The target is the Stress responsive A/B Barrel Domain from Eubacteriales.

Target sequence: MIRHISIFFIKEEMKSKLPELLETLKTCTENVNVTSYMTGTDCMPRPAEKVPGLPEFGDMVQVIDFVDRKEAEQYPTHPAHQKLMQEIGYAVDKVVAIDVEG

Starting binder sequence: SEEYVEAAREVAETFNEVFPEWTIRVDEDGRFLLLEASSSSRAAYVLDFHLGKLAHKYGMPEEIAEFMREVGERLN

The two are predicted to dock like this:
């Protein structure tokens, strides 16, 4: 199993669209062989601006548990990922991600 | 359009600088060509992210999806 965690930082002018962006994020594993899928948005009060010495806080997260390494390696070119990038990429400032073997 | 072709070429040029084991080009008609690639899921993620933005901005979802399918077949 490979756990893929992506944290999306949404452009300030697009944050009012977070509910729509999250809804799109919920469907990005169509025809992908996963054991678990979780999404969510940041739920804690955060500083309005970046503060030196504090962590950067993202706006929404996906956690994908791929059945194996092969599924994880193929995901970036999978049609489900392509659809996601085409539908939400315009609203995203940056993404930070990690893949963890479990 | 000329704006799309110029934007597409900028994406390709930047991508090739960040991932020197890869070479992608954009022809006169704005079509992406995959000339060199190495197995790298990180490069594929970065490529699909930037091409997704490009497809959205200029309304080119099918052409970009076809190129990304070619990339996937080359890597797998």
């Amino acid at each position: 199993m490979i756990r893929h965690i992506s944290i999306f930082f949404i452009k300030e002018e697009m944050k009012s669209k977070l509910p729509e962006l999250l809804e799109t994020l919920k469907t990005c594993t169509e025809n992908v062989n996963v054991t678990s899928y979780m999404t969510g948005t940041d739920c804690m009060p955060r500083p309005a601006e970046k503060v030196p010495g504090l962590p950067e806080f993202g706006d929404m997260v996906q956690v994908i548990d791929f059945v194996d390494r092969k599924e994880a390696e193929q995901y970036p070119t999978h049609p489900a990922h392509q659809k996601l990038m085409q539908e939400i990429g315009y609203a995203v400032d940056k993404v930070v991600a990690i893949d963890v073997e479990g | 359009s000329e704006e799309y072709v110029e934007a597409a070429r900028e994406v390709a040029e930047t991508f090739n600088e960040v991932f020197p084991e890869w070479t992608i080009r954009v022809d006169e008609d704005g079509r992406f060509l995959l000339l060199e690639a190495s197995s790298s899921s990180r490069a594929a993620y970065v490529l699909d992210f930037h091409l997704g933005k490009l497809a959205h901005k200029y309304g080119m979802p099918e052409e970009i999806a076809e190129f990304m399918r070619e990339v996937g077949e080359r890597l797998n």

All structures and binding effects described here come from computation, not from measurement.

The first candidate, carrying binder mutations G52D and G72N, is predicted to perform far worse against the target than the parent sequence, here the starting binder. G52 in helix 2 grazes target M85 and Q86, and G72 in helix 3 grazes target T77. The candidate has no reliable bound structure. A charged side chain at 52 may crowd a close approach that glycine allows, but the two effects cannot be separated.

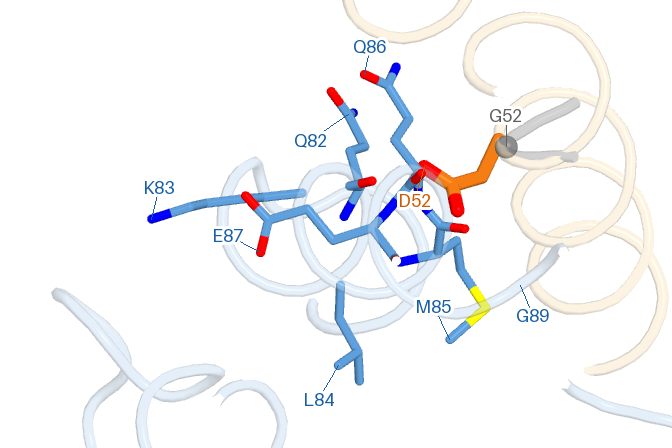
G52D laid onto the parent's pose near target Q82, M85 and Q86, with the old side chain gray, the new one orange and target residues blue. These views use one predicted model apiece and draw its polar contacts as dashes; a bond that most other predictions lack is treated as absent in the text.

With Y45F, the complex is predicted to form far less readily. Binder Y45, in helix 2, rests against target H4, Y75, P76 and H81, whereas the phenylalanine version cannot be placed with confidence. Only a hydroxyl is removed, which suggests that this partly polar site favors it, although the model shows no hydrogen bond from Y45.

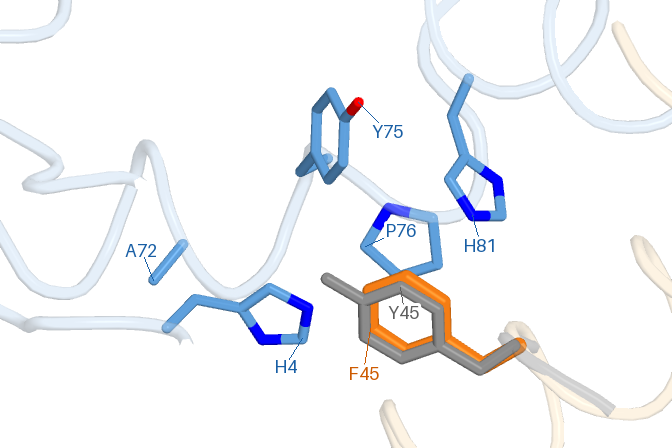
Y45F laid onto the parent's pose, with target H4, Y75, P76 and H81.

The predicted effect of M68H is to weaken binding greatly. Binder M68 reaches from helix 3 to lie against target Q82, and with histidine no dependable binding mode emerges. A rigid, polar ring may be a poor substitute for the flexible, nonpolar methionine.

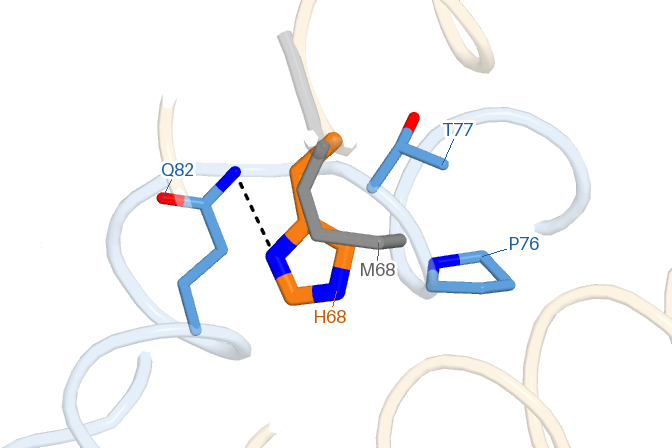
M68H with target P76, T77 and Q82.

Against the target, the candidate with L35V and L75V is expected to perform far better than the parent sequence. Neither binder position, 35 in strand 2 or 75 in helix 3, makes lasting target contact before or after. Elsewhere, binder N76 gains a hydrogen bond to target T77, while binder H56 loses one to the backbone of target Q86. The effect is presumably indirect, perhaps through the binder's own packing. This candidate becomes the parent sequence.

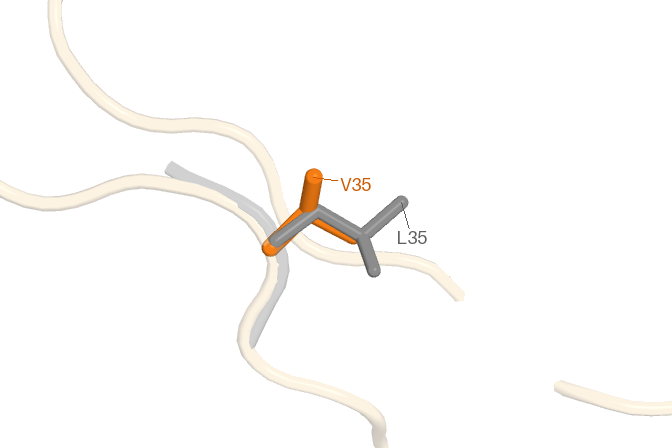
L35V, with no target residue close enough to be drawn.

When Y45N and D48L are combined, the modelled complex forms far less readily. The pair removes the binder's ring against target H4, Y75, P76 and H81, along with a helix 2 aspartate that hydrogen-bonds to target H81 and the Q82 backbone and also touches M85. The candidate's placement is uncertain. Asparagine covers less surface than tyrosine and leucine cannot make side-chain hydrogen bonds, so either could be responsible.

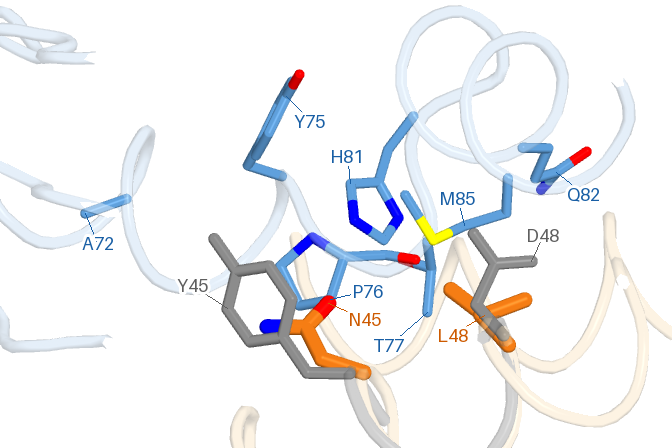
Y45N and D48L laid onto the parent's pose, with target Y75, P76, H81, Q82 and M85.

What D48S is predicted to do to binding is strengthen it. Serine gives up the aspartate's packing against target H81, Q82 and M85 but hydrogen-bonds to both H81 and Q82. Binder H56 recovers its bond to the target Q86 backbone, and binder M68 now also meets target T77. A small, neutral side chain may let the helices settle more closely while still serving the polar partners. D48S is carried into the parent sequence.

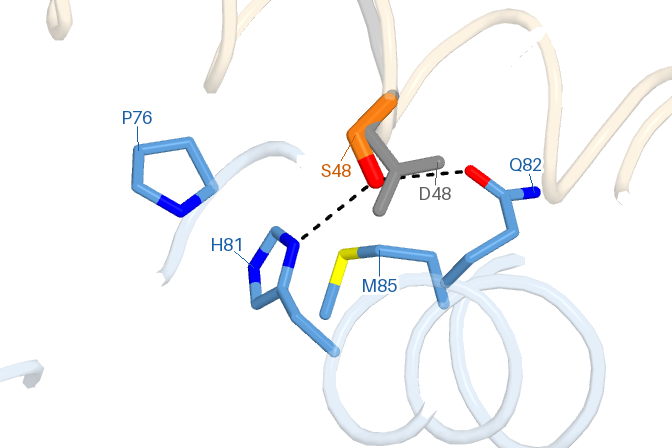
D48S with target P76, H81, Q82 and M85.

The candidate with G52W and K53N is computed to perform far worse than the parent sequence. In the parent, binder G52 skims target Q82, M85 and Q86, and binder K53 lies against target G89. The candidate does not settle into a credible complex. Tryptophan, like aspartate earlier, may not fit at 52, though shortening the lysine could also contribute.

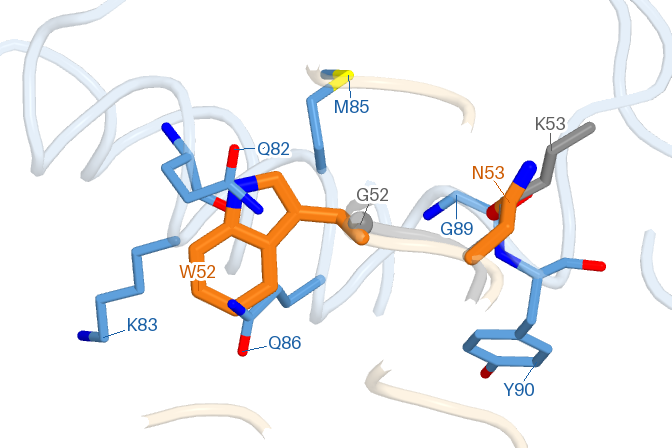
G52W and K53N laid onto the parent's pose, with target Q82, M85, Q86 and G89.

With A65P and M68L, both in binder helix 3, the complex is expected to form far less readily. Alanine only brushes target Q82 and Q86, while proline presses on Q82. Leucine keeps the methionine's contact with Q82 but not with target T77. New contacts appear, including binder V71 against T77, yet hydrogen bonds are lost from the binder P61 backbone to target Q86 and from binder N76 to T77. Proline may distort the helix, but its share of the loss is unknown.

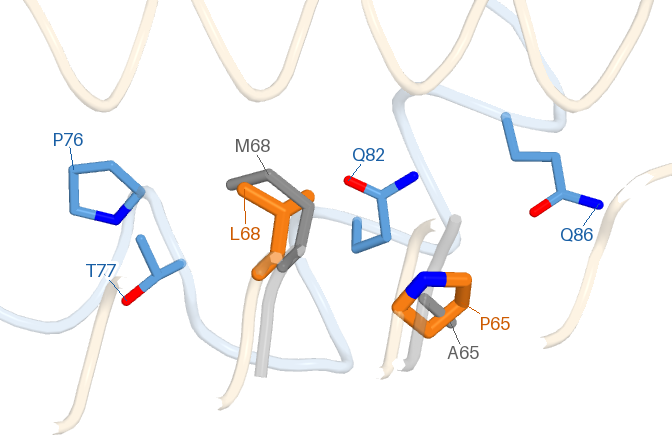
M68L and A65P with target P76, T77, Q82 and Q86.

The computed effect of F49M with N76E is much weaker binding. Binder F49, in helix 2, covers target M85, G89 and V92, whereas methionine keeps M85 and trades the others for V95. At the binder's C-terminus, glutamate still lies against target Q74 but hydrogen-bonds to it instead of to T77. Losing a broad ring on a nonpolar patch and losing the T77 bond are both plausible causes.

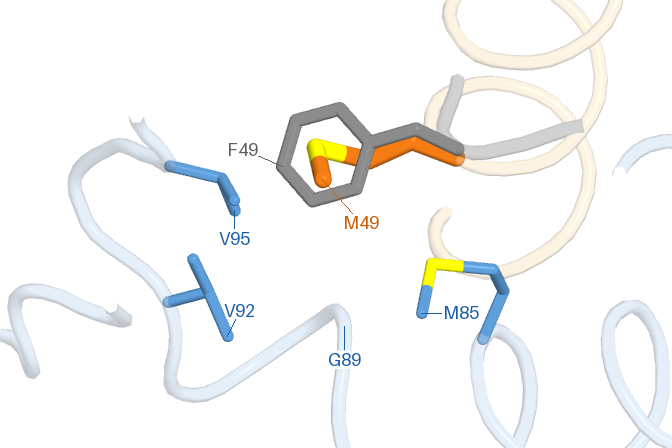
F49M with target M85, G89, V92 and V95.

Against the target, the candidate with V35L and E36Q is predicted to perform better than the parent sequence. These binder strand 2 positions have no persistent contact with the target in either version, so contacts do not explain the gain. The candidate restores the original leucine, showing that valine at 35 is not required, and removes a negative charge at 36. It becomes the parent sequence.

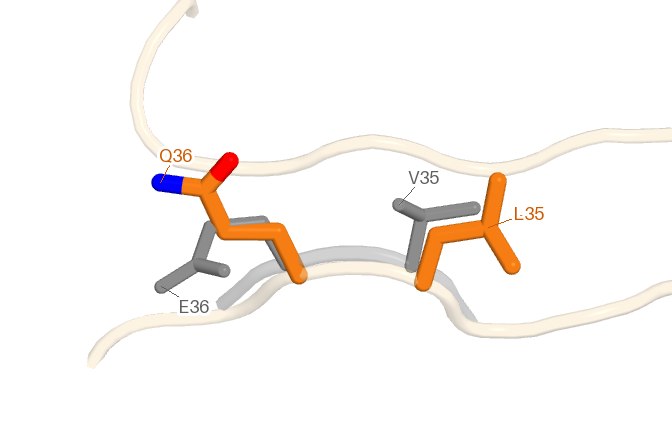
V35L and E36Q, with no target residue near enough to be shown.

Upon mutations A65G and G72Y, the modelled complex forms far less readily. Binder position 65 loses its light touch on target Q82 and retains only that on Q86. At 72, where glycine hardly reaches target T77, tyrosine spreads over T77, H78 and P79, and binder V71 also meets T77. The added contact does not pay off, possibly because glycine at 65 destabilizes helix 3 or because the ring strains the fit.

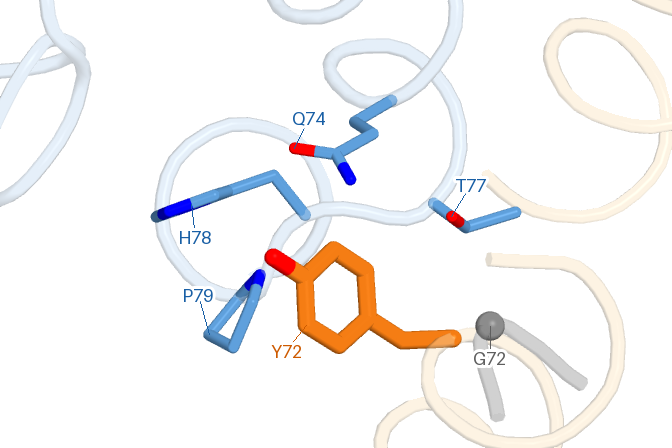
G72Y with target Q74, T77, H78 and P79.

R69H together with N76S is expected to weaken binding. Binder R69, in helix 3, just reaches target P79, and histidine does not keep that contact. Binder N76 rests on target Q74 and hydrogen-bonds to T77, whereas the shorter serine only grazes Q74. The lost bond, also absent with glutamate, is a likely contributor, though it is not tested alone.

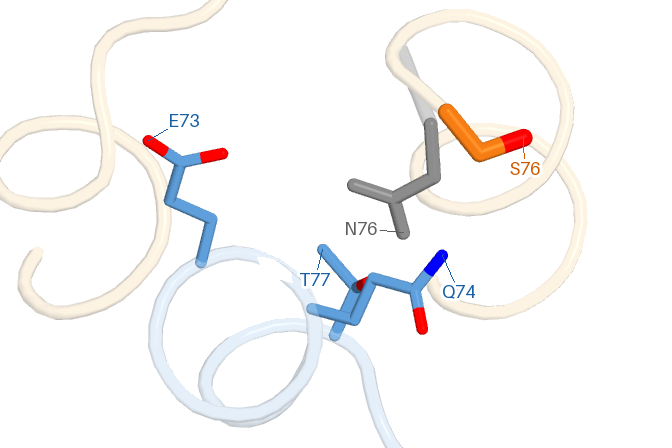
N76S with target E73, Q74 and T77.

The candidate with H56I and G72N is predicted to perform far worse than the parent sequence. Binder H56, in helix 2, hydrogen-bonds to the target Q86 backbone and leans on target Y90, while binder G72 sits at the edge of target T77. No trustworthy complex results. The isoleucine side chain cannot make the histidine's bond, but G72N also appears in an earlier candidate with the same outcome, so the cause remains open.

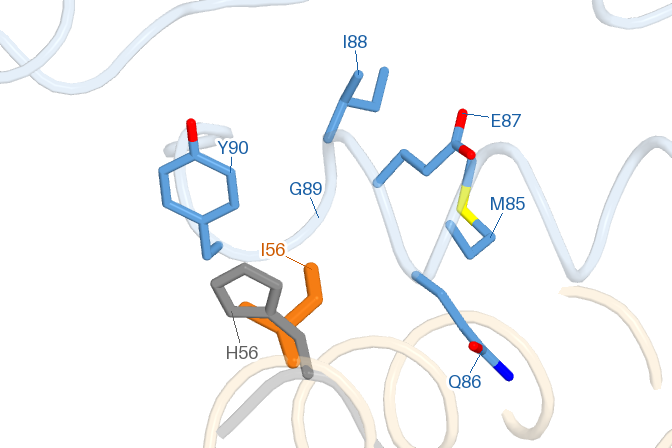
H56I laid onto the parent's pose, with target M85, Q86, G89 and Y90.

With S48Y, the complex is computed to form far less readily. Binder S48 hydrogen-bonds to target H81 and Q82, and the tyrosine version has no well-defined position on the target. Both residues carry a hydroxyl, so the likely difficulty is fitting a large ring into a tight site.

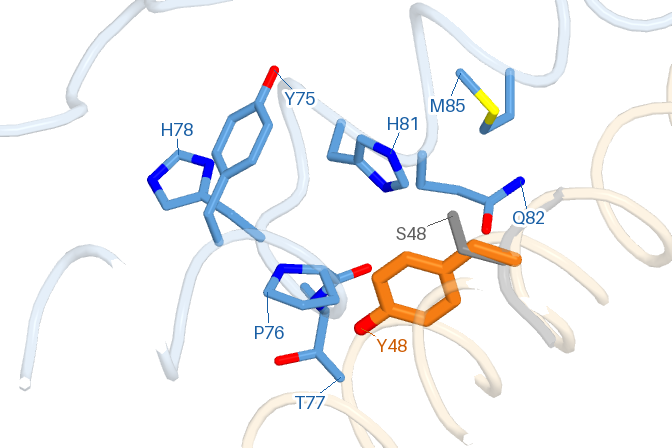
S48Y laid onto the parent's pose, with target P76, H81, Q82 and M85.

What R69Y is predicted to do to binding is leave it about as it is. Tyrosine, like arginine, makes only glancing contact with target P79, suggesting that this peripheral binder position does not need its charge. Binder Y45 loses contact with target H4 at no evident cost. The parent sequence keeps R69.

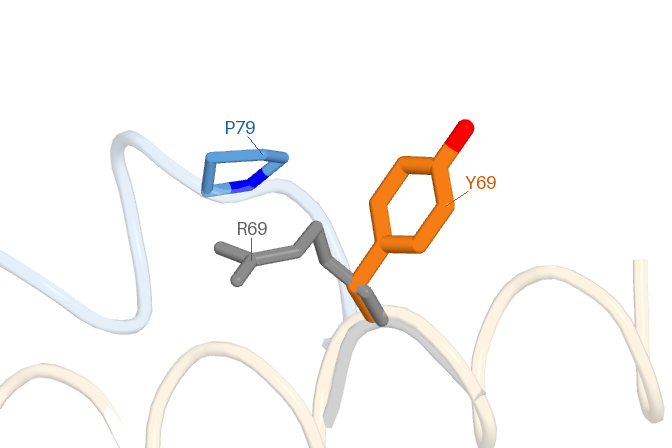
R69Y with target P79.

Against the target, the S48D candidate is expected to perform far worse than the parent sequence. The restored aspartate again hydrogen-bonds to target H81 and the Q82 backbone and packs against H81, Q82 and M85. Binder K53 gains contact with target Y90, but binder M68 loses target T77. This reversal supports the inference that a smaller, uncharged residue fits better here, even though aspartate touches more of the target.

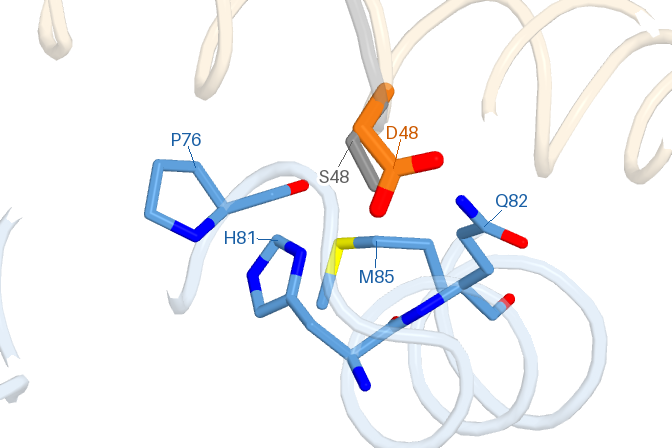
S48D with target P76, H81, Q82 and M85.

The best design overall carries E36Q, D48S and L75V. It is predicted to bind far better than the starting binder, with a confidently modelled interface.

Final binder sequence: SEEYVEAAREVAETFNEVFPEWTIRVDEDGRFLLLQASSSSRAAYVLSFHLGKLAHKYGMPEEIAEFMREVGERVN

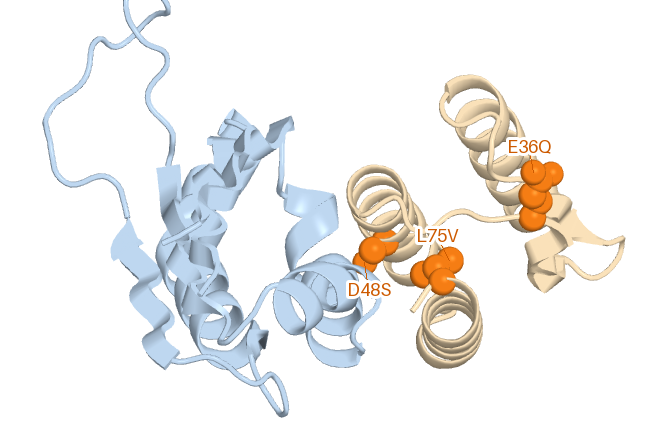
The whole final complex, with the target pale blue, the binder pale orange and side chains that differ from the start as orange spheres.

The predictions favor a binder whose helix 2 carries most of the interface, against the target's helical surface from Y75 to Y90. The clearest preferences are tyrosine at binder position 45, against target Y75, P76 and H81, and a small, neutral hydrogen-bonding residue at 48, facing target H81 and Q82. Flexible, nonpolar methionine is favored at 68, against target T77 and Q82.

Paired mutations give less certain support to an aromatic ring at 49 over target M85, G89 and V92, glycine at 52, and a long side chain at 53 beside target G89. The same holds for histidine at 56, bonding to the target Q86 backbone, and asparagine at 76, bonding to target T77. Binder A44 against target P76, and binder A55 and the P61 backbone against target Q86, complete the interface but are not varied.

The predictions argue against removing the hydroxyl at 45, bulk or negative charge at 48, and histidine at 68. More tentatively, they disfavor filling the glycine positions 52 and 72 or placing proline or glycine at 65. Extra contacts alone do not improve predicted binding to this target, while mutations with no direct contact can.